# Mutating an antibody Fv against a Spo0E family phosphatase

Target, an aspartyl-phosphate phosphatase of the Spo0E family from Bacillaceae: MTTSLTSSTLGILEEKLEESIIELQEDIKKTVRSYGLTSTRTIGKSKKLDKYIFELQLIKQLKKNL

Starting Fv, with heavy (HC) and light (LC) variable domains: VH: EVQLVQSGAEVKKPGASVKVSCKASGYGSPDPLAHWVRQAPGQGLEWMGRIDPDDGETNYAQKFQGRVTMTRDTSISTAYMELSRLRSDDTAVYYCARLTLRYWGQGTLVTVSS VL: QSVLTQPPSVSEAPRQRVTISCSGSSSNIGDNYVHWYQQLPGKAPKLLIYYNNKRPAGVSDRFSGSKSGTSASLAISGLQSEDEADYYCAARDDSLDATVFGGGTKLTVL

This is the structural model for those sequences.
């Protein structure tokens, strides 16, 4: 089974991930206000943000190679 | 692709509660916030709140604070919105929406009548 | 009362251009991204413009968005009968800690 990786497919994935990053950044502002910078919730969301940024970098690299 | 499928229409009496479900499919990572938006007949869109499906954190609009409860069950990719102490002006279509309100469920009509 | 102010209705002839305004404040449009939604009769809303001026895949380039200060605008060029719908702007509001919508604008293509 082969999943086709086209420029348009990677573009859709990139768009979804960029939106998720921005939504999470806005949500982190709220979480910091509610629970503080060092709370388990804030730290957890910060780690999630790092993961998404890394995944976005990978998708951008894949698009360059197409 | 991403689909949000909501539970069916409900008829309720004043004072009752309603719980609407919203099942997501077609998501992988990331798993974005789940929003709830309602629309009374002939009226505009009204944001009710949101829940982070990862940790259950909620953020409710002031108007619904104390009457709305948003929950999720990650094992079945489903978000829930429960509205209590219903009154006739809660008659509306209730939508779930995800990812900067990009993906919308089909809507759930809740009718509150005596 | 909606937090964001839109005209209740606009109308224009086919093939012409119309703009729909959305007025807010520094706590919402001023500091946050604006999104626009199209709602056809009987249907769920559909994302039309996000992050002020970006179009999702599948949305015609006849639709464009802009933001200046605490106001935003949706422009629709080459009007077609299928553009008849309600249009809503939305943004986060930092002081309300909520997502806020405009009251909606009904577009009629005459």
């Amino acid at each position: 089974m082969t999943t086709s990786l086209t420029s348009s497919t990677l573009g859709i994935l990139e768009e979804k991930l960029e939106e998720s990053i921005i939504e999470l950044q806005e949500d982190i502002k709220k979480t910091v206000r509610s629970y503080g910078l060092t709370s388990t919730r804030t730290i957890g969301k910060s780690k999630k943000l790092d993961k998404y940024i890394f995944e976005l970098q990978l998708i951008k690299q894949l698009k360059k190679n197409l | 692709e991403v689909q949000l499928v909501q539970s069916g229409a409900e008829v309720k009496k004043p004072g009752a509660s309603v719980k609407v479900s919203c099942k997501a499919s077609g998501y992988g990572s990331p798993d974005p916030l789940a929003h709830w938006v309602r629309q009374a007949p002939g009226q505009g869109l009204e944001w009710m709140g949101r829940i982070d499906p990862d940790d259950g954190e909620t953020n409710y609009a002031q108007k619904f604070q104390g009457r709305v409860t948003m929950t999720r069950d990650t094992s079945i990719s489903t978000a829930y919105m429960e509205l209590s102490r219903l009154r006739s002006d809660d008659t509306a279509v209730y939508y779930c929406a995800r990812l900067t309100l990009r993906y919308w469920g089909q809507g759930t009509l809740v009718t509150v009548s005596s | 009362q909606s937090v964001l102010t839109q005209p209740p209705s606009v109308s224009e002839a086919p093939r012409q251009r119309v703009t729909i305004s959305c007025s807010g404040s520094s706590s919402n449009i001023g500091d946050n991204y604006v999104h626009w939604y199209q709602q056809l009769p009987g249907k769920a809303p559909k994302l039309l413009i996000y992050y002020n001026n970006k179009r999702p895949a599948g949305v015609s380039d006849r639709f464009s968005g802009s933001k200046s200060g605490t106001s935003a605008s949706l422009a629709i060029s080459g009007l077609q009968s299928e553009d008849e719908a309600d249009y809503y702007c939305a943004a986060r509001d930092d002081s309300l800690d909520a997502t806020v919508f405009g009251g909606g604008t009904k577009l009629t293509v005459l």

The site was helical and rich in charge. It included acidic target residues such as Glu19, Glu23 and Asp27, and basic ones such as Lys30, Arg41, Lys45 and Lys48. Numbering runs sequentially along each chain rather than following an antibody scheme.

All structures and binding effects described here were inferred by computation, not observed. Each variant was built on and compared with the incumbent, the best design so far. The first incumbent was the starting Fv, which could not be placed reliably on the target.

## 1. HC p.Thr58Ile

HC p.Thr58Ile, in CDR-H2, underperformed in silico and was dropped. It replaced a hydroxyl with hydrocarbon, but neither design had a dependable pose, so contacts could not explain the decline.

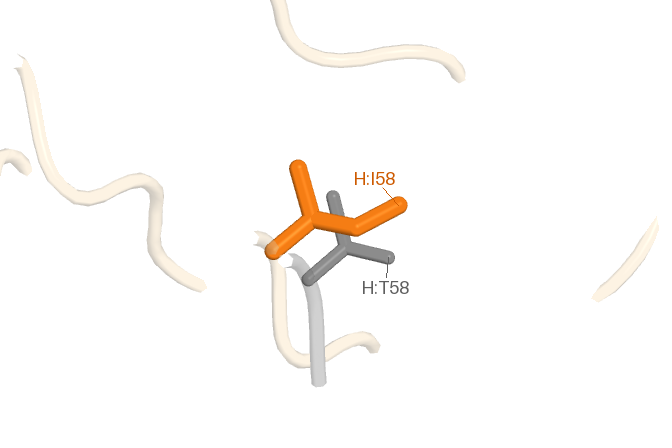
HC p.Thr58Ile, with the old side chain gray, the new one orange and no target residue (blue in other close-ups) near enough to draw. Dashes in these pictures mark polar contacts in a single prediction; the description keeps to bonds found in a majority of the models.

## 2. HC p.Pro32Phe and p.Leu33Phe

Together, HC p.Pro32Phe and p.Leu33Phe matched the incumbent in silico. These CDR-H1 positions had lacked reliable contacts. Now HC Phe32 lay against target Glu23, Leu24 and Lys48, and HC Phe33 against target Glu23 and Asp27. The added packing brought no net advantage, and the pair was not kept.

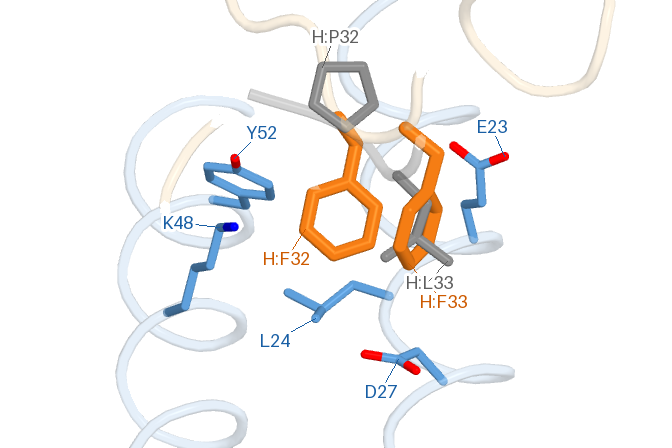
HC p.Pro32Phe and p.Leu33Phe with target Glu23, Leu24, Asp27, Lys48 and Tyr52.

## 3. HC p.Leu33Ser

With HC p.Leu33Ser alone, the Fv underperformed in silico. Serine made this position small and polar, but the pose stayed uncertain and offered no explanation. Leucine remained.

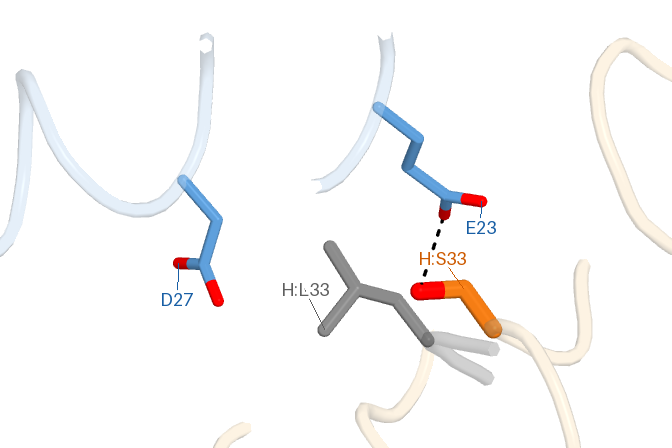
HC p.Leu33Ser with target Glu23 and Asp27.

## 4. LC p.Tyr33Ser and p.Asp94Tyr

Combining LC p.Tyr33Ser and p.Asp94Tyr made no appreciable difference in silico. CDR-L1 lost an aromatic ring, while CDR-L3 gained one in place of a charge. No trustworthy contacts could be assigned before or after, and neither mutation was retained.

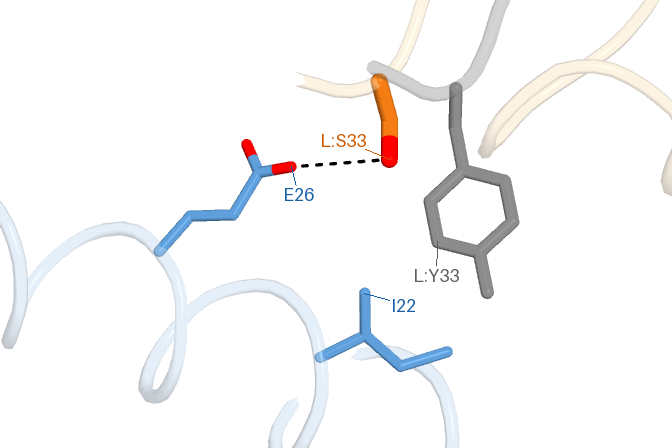
LC p.Tyr33Ser with target Ile22 and Glu26.

## 5. HC p.Thr100Gly

The HC p.Thr100Gly variant underperformed in silico and was set aside. Glycine removed a hydrogen-bonding side chain and may have loosened CDR-H3, although the unresolved pose left the cause open.

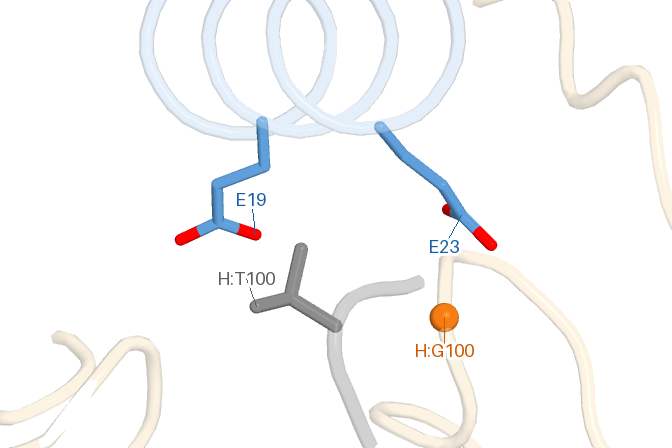
HC p.Thr100Gly with target Glu19 and Glu23.

## 6. LC p.Arg92Ser

LC p.Arg92Ser outperformed the starting Fv in silico and became the incumbent. The complex now had a credible pose, in which the CDR-L3 serine hydrogen-bonded to target Glu26. Arginine might seem the natural partner for glutamate, but its bulk may have obstructed an approach that a short hydroxyl allowed.

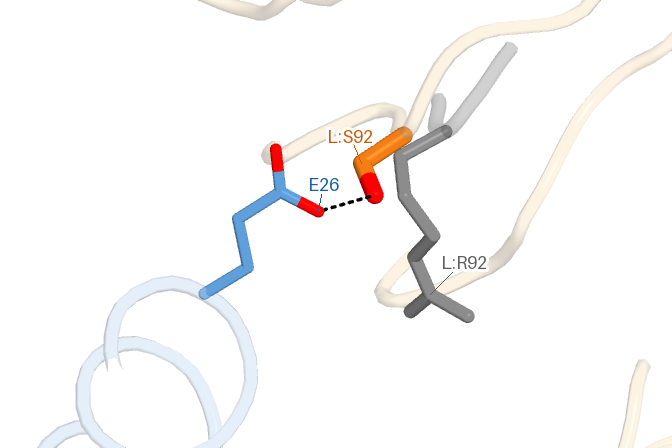
LC p.Arg92Ser with target Glu26.

## 7. LC p.Tyr50Arg and p.Arg55Lys

The variant carrying LC p.Tyr50Arg and p.Arg55Lys drew level with the incumbent in silico. Framework LC Tyr50 had hydrogen-bonded to target Glu15 and rested against Glu15 and Glu19; arginine formed salt bridges with both. In CDR-L2, LC Arg55 had only grazed target Glu15, and lysine made no consistent contact.

Elsewhere, HC Asp55 lost its salt bridge to target Arg41, and HC Arg102 its packing on target Glu15. Gains and losses may have cancelled, and the pair was not adopted.

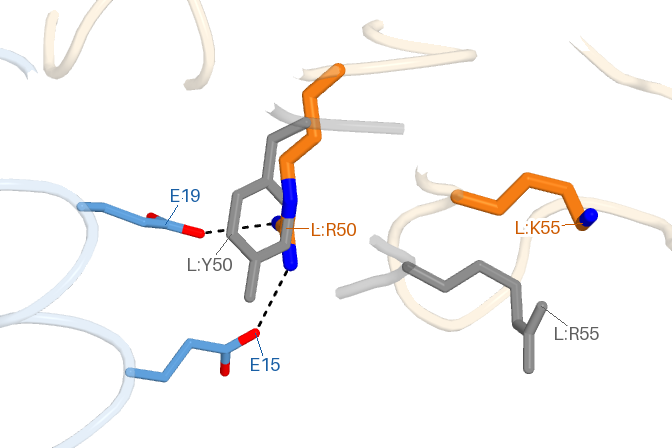
LC p.Tyr50Arg and p.Arg55Lys with target Glu15 and Glu19.

## 8. HC p.Glu57Asp

Shortening a CDR-H2 acid through HC p.Glu57Asp gave a variant that outperformed in silico and was carried forward. Aspartate preserved the salt bridges to target Arg41 and Lys45, as well as an unfavorable proximity to target Asp27. It added packing and a hydrogen bond with target Tyr35.

HC Asp52 also gained a salt bridge to target Lys48, while HC Leu99 and Arg102 lost packing on target Lys16 and Glu15, respectively. The shorter side chain probably seated the loop better against the basic patch.

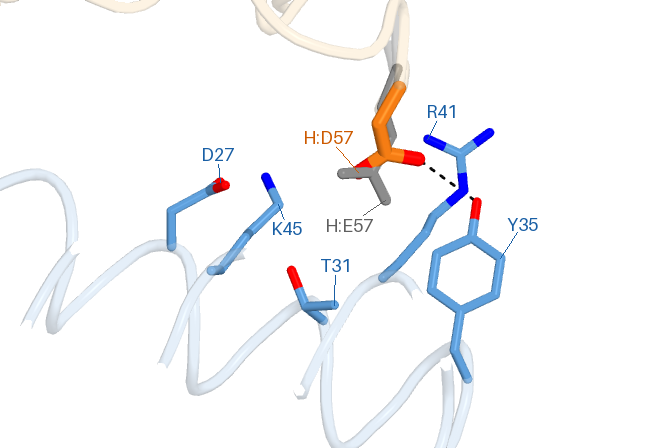
HC p.Glu57Asp with target Asp27, Thr31, Tyr35, Arg41 and Lys45.

## 9. LC p.Asp97Ile

No real change in silico followed LC p.Asp97Ile, so aspartate stayed. This CDR-L3 residue traded a salt bridge with target Arg33 for packing against target Lys30 and Arg33, whose long stems can accommodate hydrocarbon. Meanwhile, HC Asp55 lost its bridge to target Arg41, and HC Asp57 its contacts with target Tyr35. The exchange appeared roughly even.

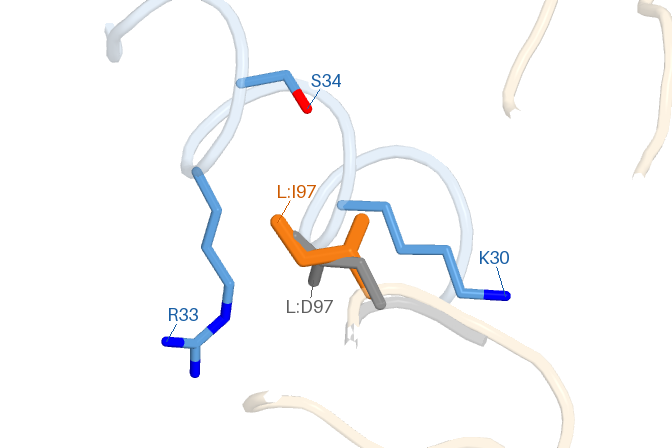
LC p.Asp97Ile with target Lys30, Arg33 and Ser34.

## 10. HC p.Leu33Asn

HC p.Leu33Asn outperformed in silico, supplying the next incumbent. Like leucine, asparagine packed against target Glu23 and made a backbone hydrogen bond to it. Where leucine had merely leaned on target Asp27, however, asparagine hydrogen-bonded to it. The amide plausibly combined polarity with a reach that serine lacked, though serine had been tested in an earlier background.

CDR-H2 also adjusted. HC Asp55 switched its salt bridge from target Arg41 to Lys45, and HC Asp57 lost its hydrogen bond to target Tyr35 but escaped the repulsion from Asp27.

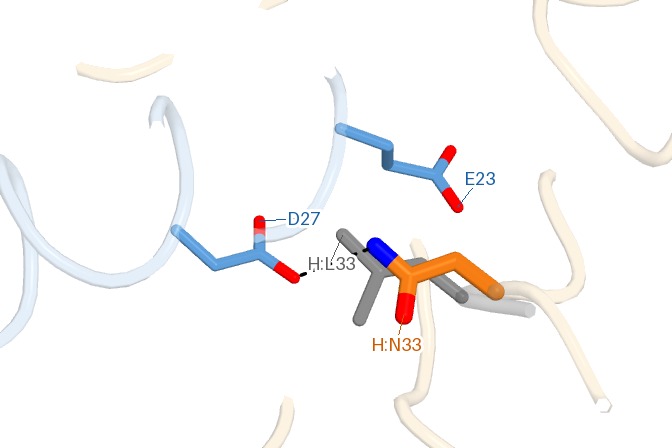
HC p.Leu33Asn with target Glu23 and Asp27.

## 11. HC p.Asp31Thr and p.Asn59Ser

Made together, HC p.Asp31Thr and p.Asn59Ser outperformed in silico, and both were kept. In CDR-H1, aspartate had brushed target Tyr52, and threonine brushed Tyr52 and Lys48. In CDR-H2, serine rested on target Lys30 as asparagine had. These small differences did not explain the gain, and neither mutation could be credited alone.

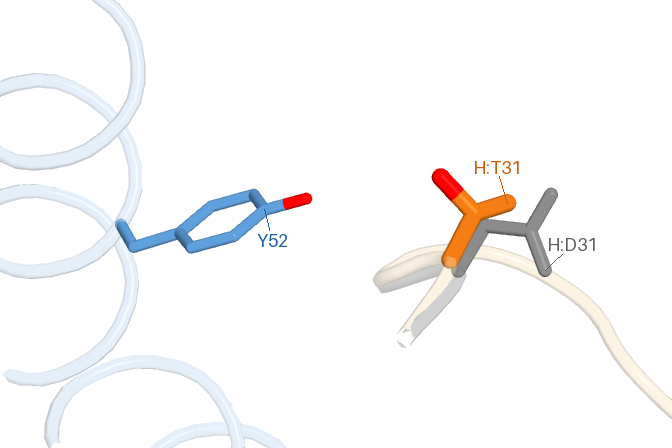
HC p.Asp31Thr with target Tyr52.

## 12. HC p.Asn33His and p.Leu99Lys

The pairing of HC p.Asn33His and p.Leu99Lys underperformed by a wide margin in silico and was discarded. Histidine preserved the hydrogen bonds to target Glu23 and Asp27 but shifted its packing from the former to the latter. In CDR-H3, leucine had packed on target Lys16 and Glu19. Lysine kept the Glu19 contact and hydrogen-bonded to target Ser20 and the Lys16 backbone.

Despite some added contacts elsewhere, HC Pro30 lost its packing on target Lys16, Leu17 and Ser20. Displacement of CDR-H1 may have outweighed the new bonds, and either mutation could have been responsible.

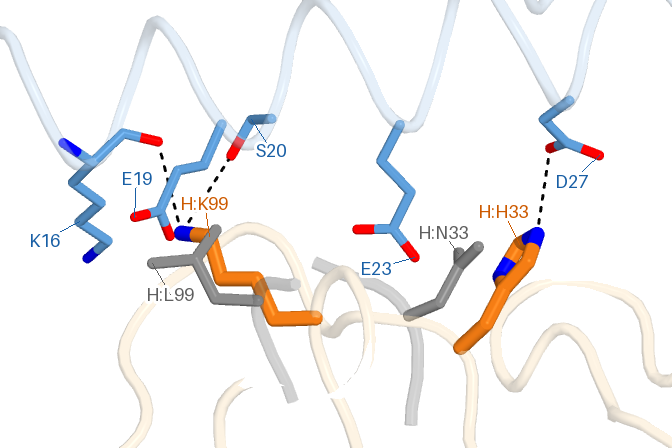
HC p.Asn33His and p.Leu99Lys with target Lys16, Glu19, Ser20, Glu23 and Asp27.

## 13. HC p.Arg50Leu and p.Asp57Asn

In silico, HC p.Arg50Leu with p.Asp57Asn underperformed severely, leaving the incumbent in place. HC Arg50 had formed a salt bridge with target Asp27, despite lying near target Lys30 and Lys45; leucine scarcely reached Asp27. HC Asn57 still packed on target Arg41 but lacked the aspartate's bridges to Arg41 and Lys45. HC Pro30 also slipped off target Lys16. Losing complementary charges across CDR-H2 was the likely cause, though the mutations were not tested separately.

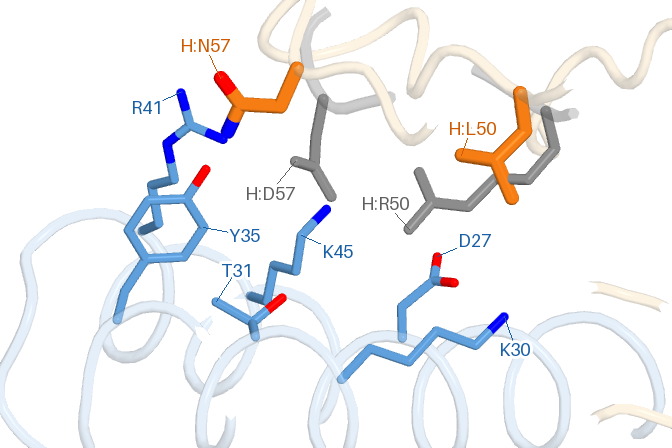
HC p.Arg50Leu and p.Asp57Asn with target Asp27, Lys30, Thr31, Tyr35, Arg41 and Lys45.

## 14. HC p.Pro32Phe and p.Leu99Gln

A variant with HC p.Pro32Phe and p.Leu99Gln outperformed the incumbent in silico and replaced it. Proline had made only glancing contact with target Ser20 and Glu23, whereas phenylalanine packed against target Lys16, Glu19 and Ser20. Glutamine gave up leucine's contact with Lys16 but added a hydrogen bond to Glu19 while still packing on it.

HC Thr31 gained hydrogen bonds to target Ser20 and Tyr52, and LC Tyr50 lost packing on target Glu19. The ring and amide may have complemented each other, since phenylalanine had brought no net gain with its earlier partner.

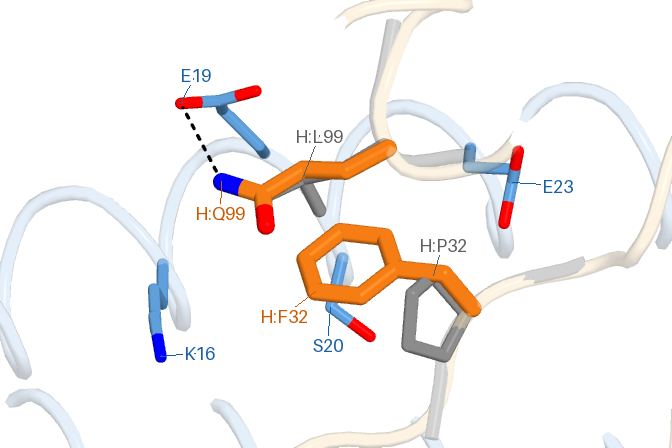
HC p.Pro32Phe and p.Leu99Gln with target Lys16, Glu19, Ser20 and Glu23.

## 15. LC p.Tyr33Phe and p.Asp97Phe

LC p.Tyr33Phe and p.Asp97Phe jointly outperformed in silico and were retained. LC Phe33 packed on target Ile22 just as tyrosine had. LC Asp97 had touched target Lys30 and formed a salt bridge with Arg33; phenylalanine instead spread across Lys29, Lys30 and Arg33. A broad ring may have suited these long side chains better than isoleucine did, but its contribution was not isolated.

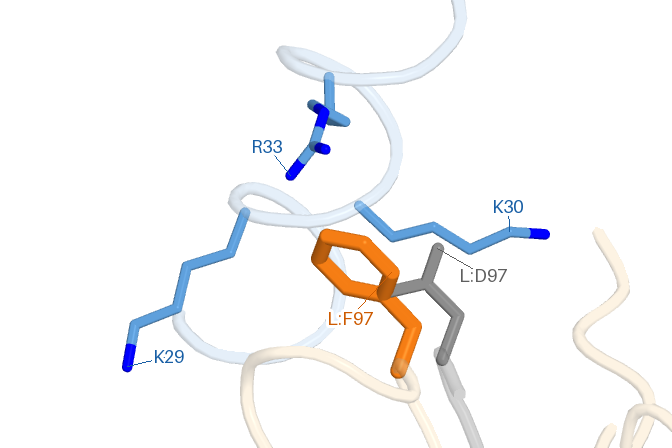
LC p.Asp97Phe with target Lys29, Lys30 and Arg33.

## The resulting Fv

Best design overall: VH: EVQLVQSGAEVKKPGASVKVSCKASGYGSPTFNAHWVRQAPGQGLEWMGRIDPDDGDTSYAQKFQGRVTMTRDTSISTAYMELSRLRSDDTAVYYCARQTLRYWGQGTLVTVSS VL: QSVLTQPPSVSEAPRQRVTISCSGSSSNIGDNFVHWYQQLPGKAPKLLIYYNNKRPAGVSDRFSGSKSGTSASLAISGLQSEDEADYYCAASDDSLFATVFGGGTKLTVL

It carried HC Thr31, Phe32, Asn33, Asp57, Ser59 and Gln99, together with LC Phe33, Ser92 and Phe97. It far outperformed the starting Fv in silico, and its interface was predicted with confidence.

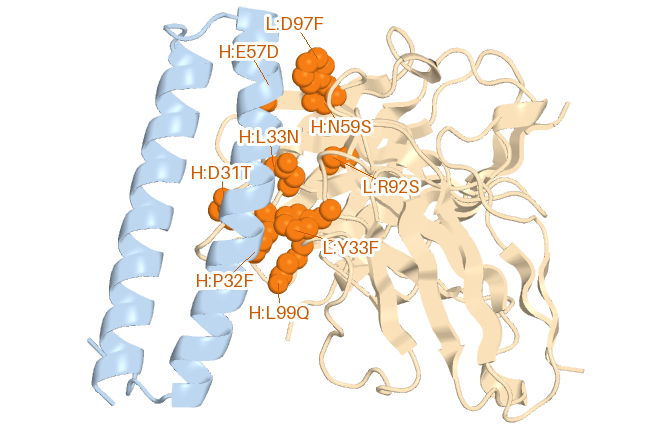
The final complex, with the target pale blue, the Fv pale orange and side chains that differ from the start as orange spheres.

## What the predictions favor

The predictions favor matching charge patch by patch. Acidic HC residues 52, 54, 55 and 57 served the target's Arg41, Lys45 and Lys48, with aspartate preferred to glutamate at 57. HC Arg50 paired with target Asp27, and HC Arg102 with target Glu15 and Glu19.

Along the acidic stretch, they also favor neutral hydrogen-bond donors: HC Asn33 for target Asp27, HC Gln99 and Thr100 for target Glu19, and LC Ser92 for target Glu26. Rings supplied packing, with HC Pro30 and Phe32 around target Lys16 and Ser20, LC Phe33 on target Ile22, and LC Phe97 across target Lys29, Lys30 and Arg33. Several of these residues arrived in pairs, so their separate value remains uncertain.

The predictions argue against neutralizing HC 50 and 57 together, combining HC His33 with Lys99, or keeping arginine at LC 92. HC Ile58, Ser33 and Gly100 were also disfavored, though only in a background without a reliable pose.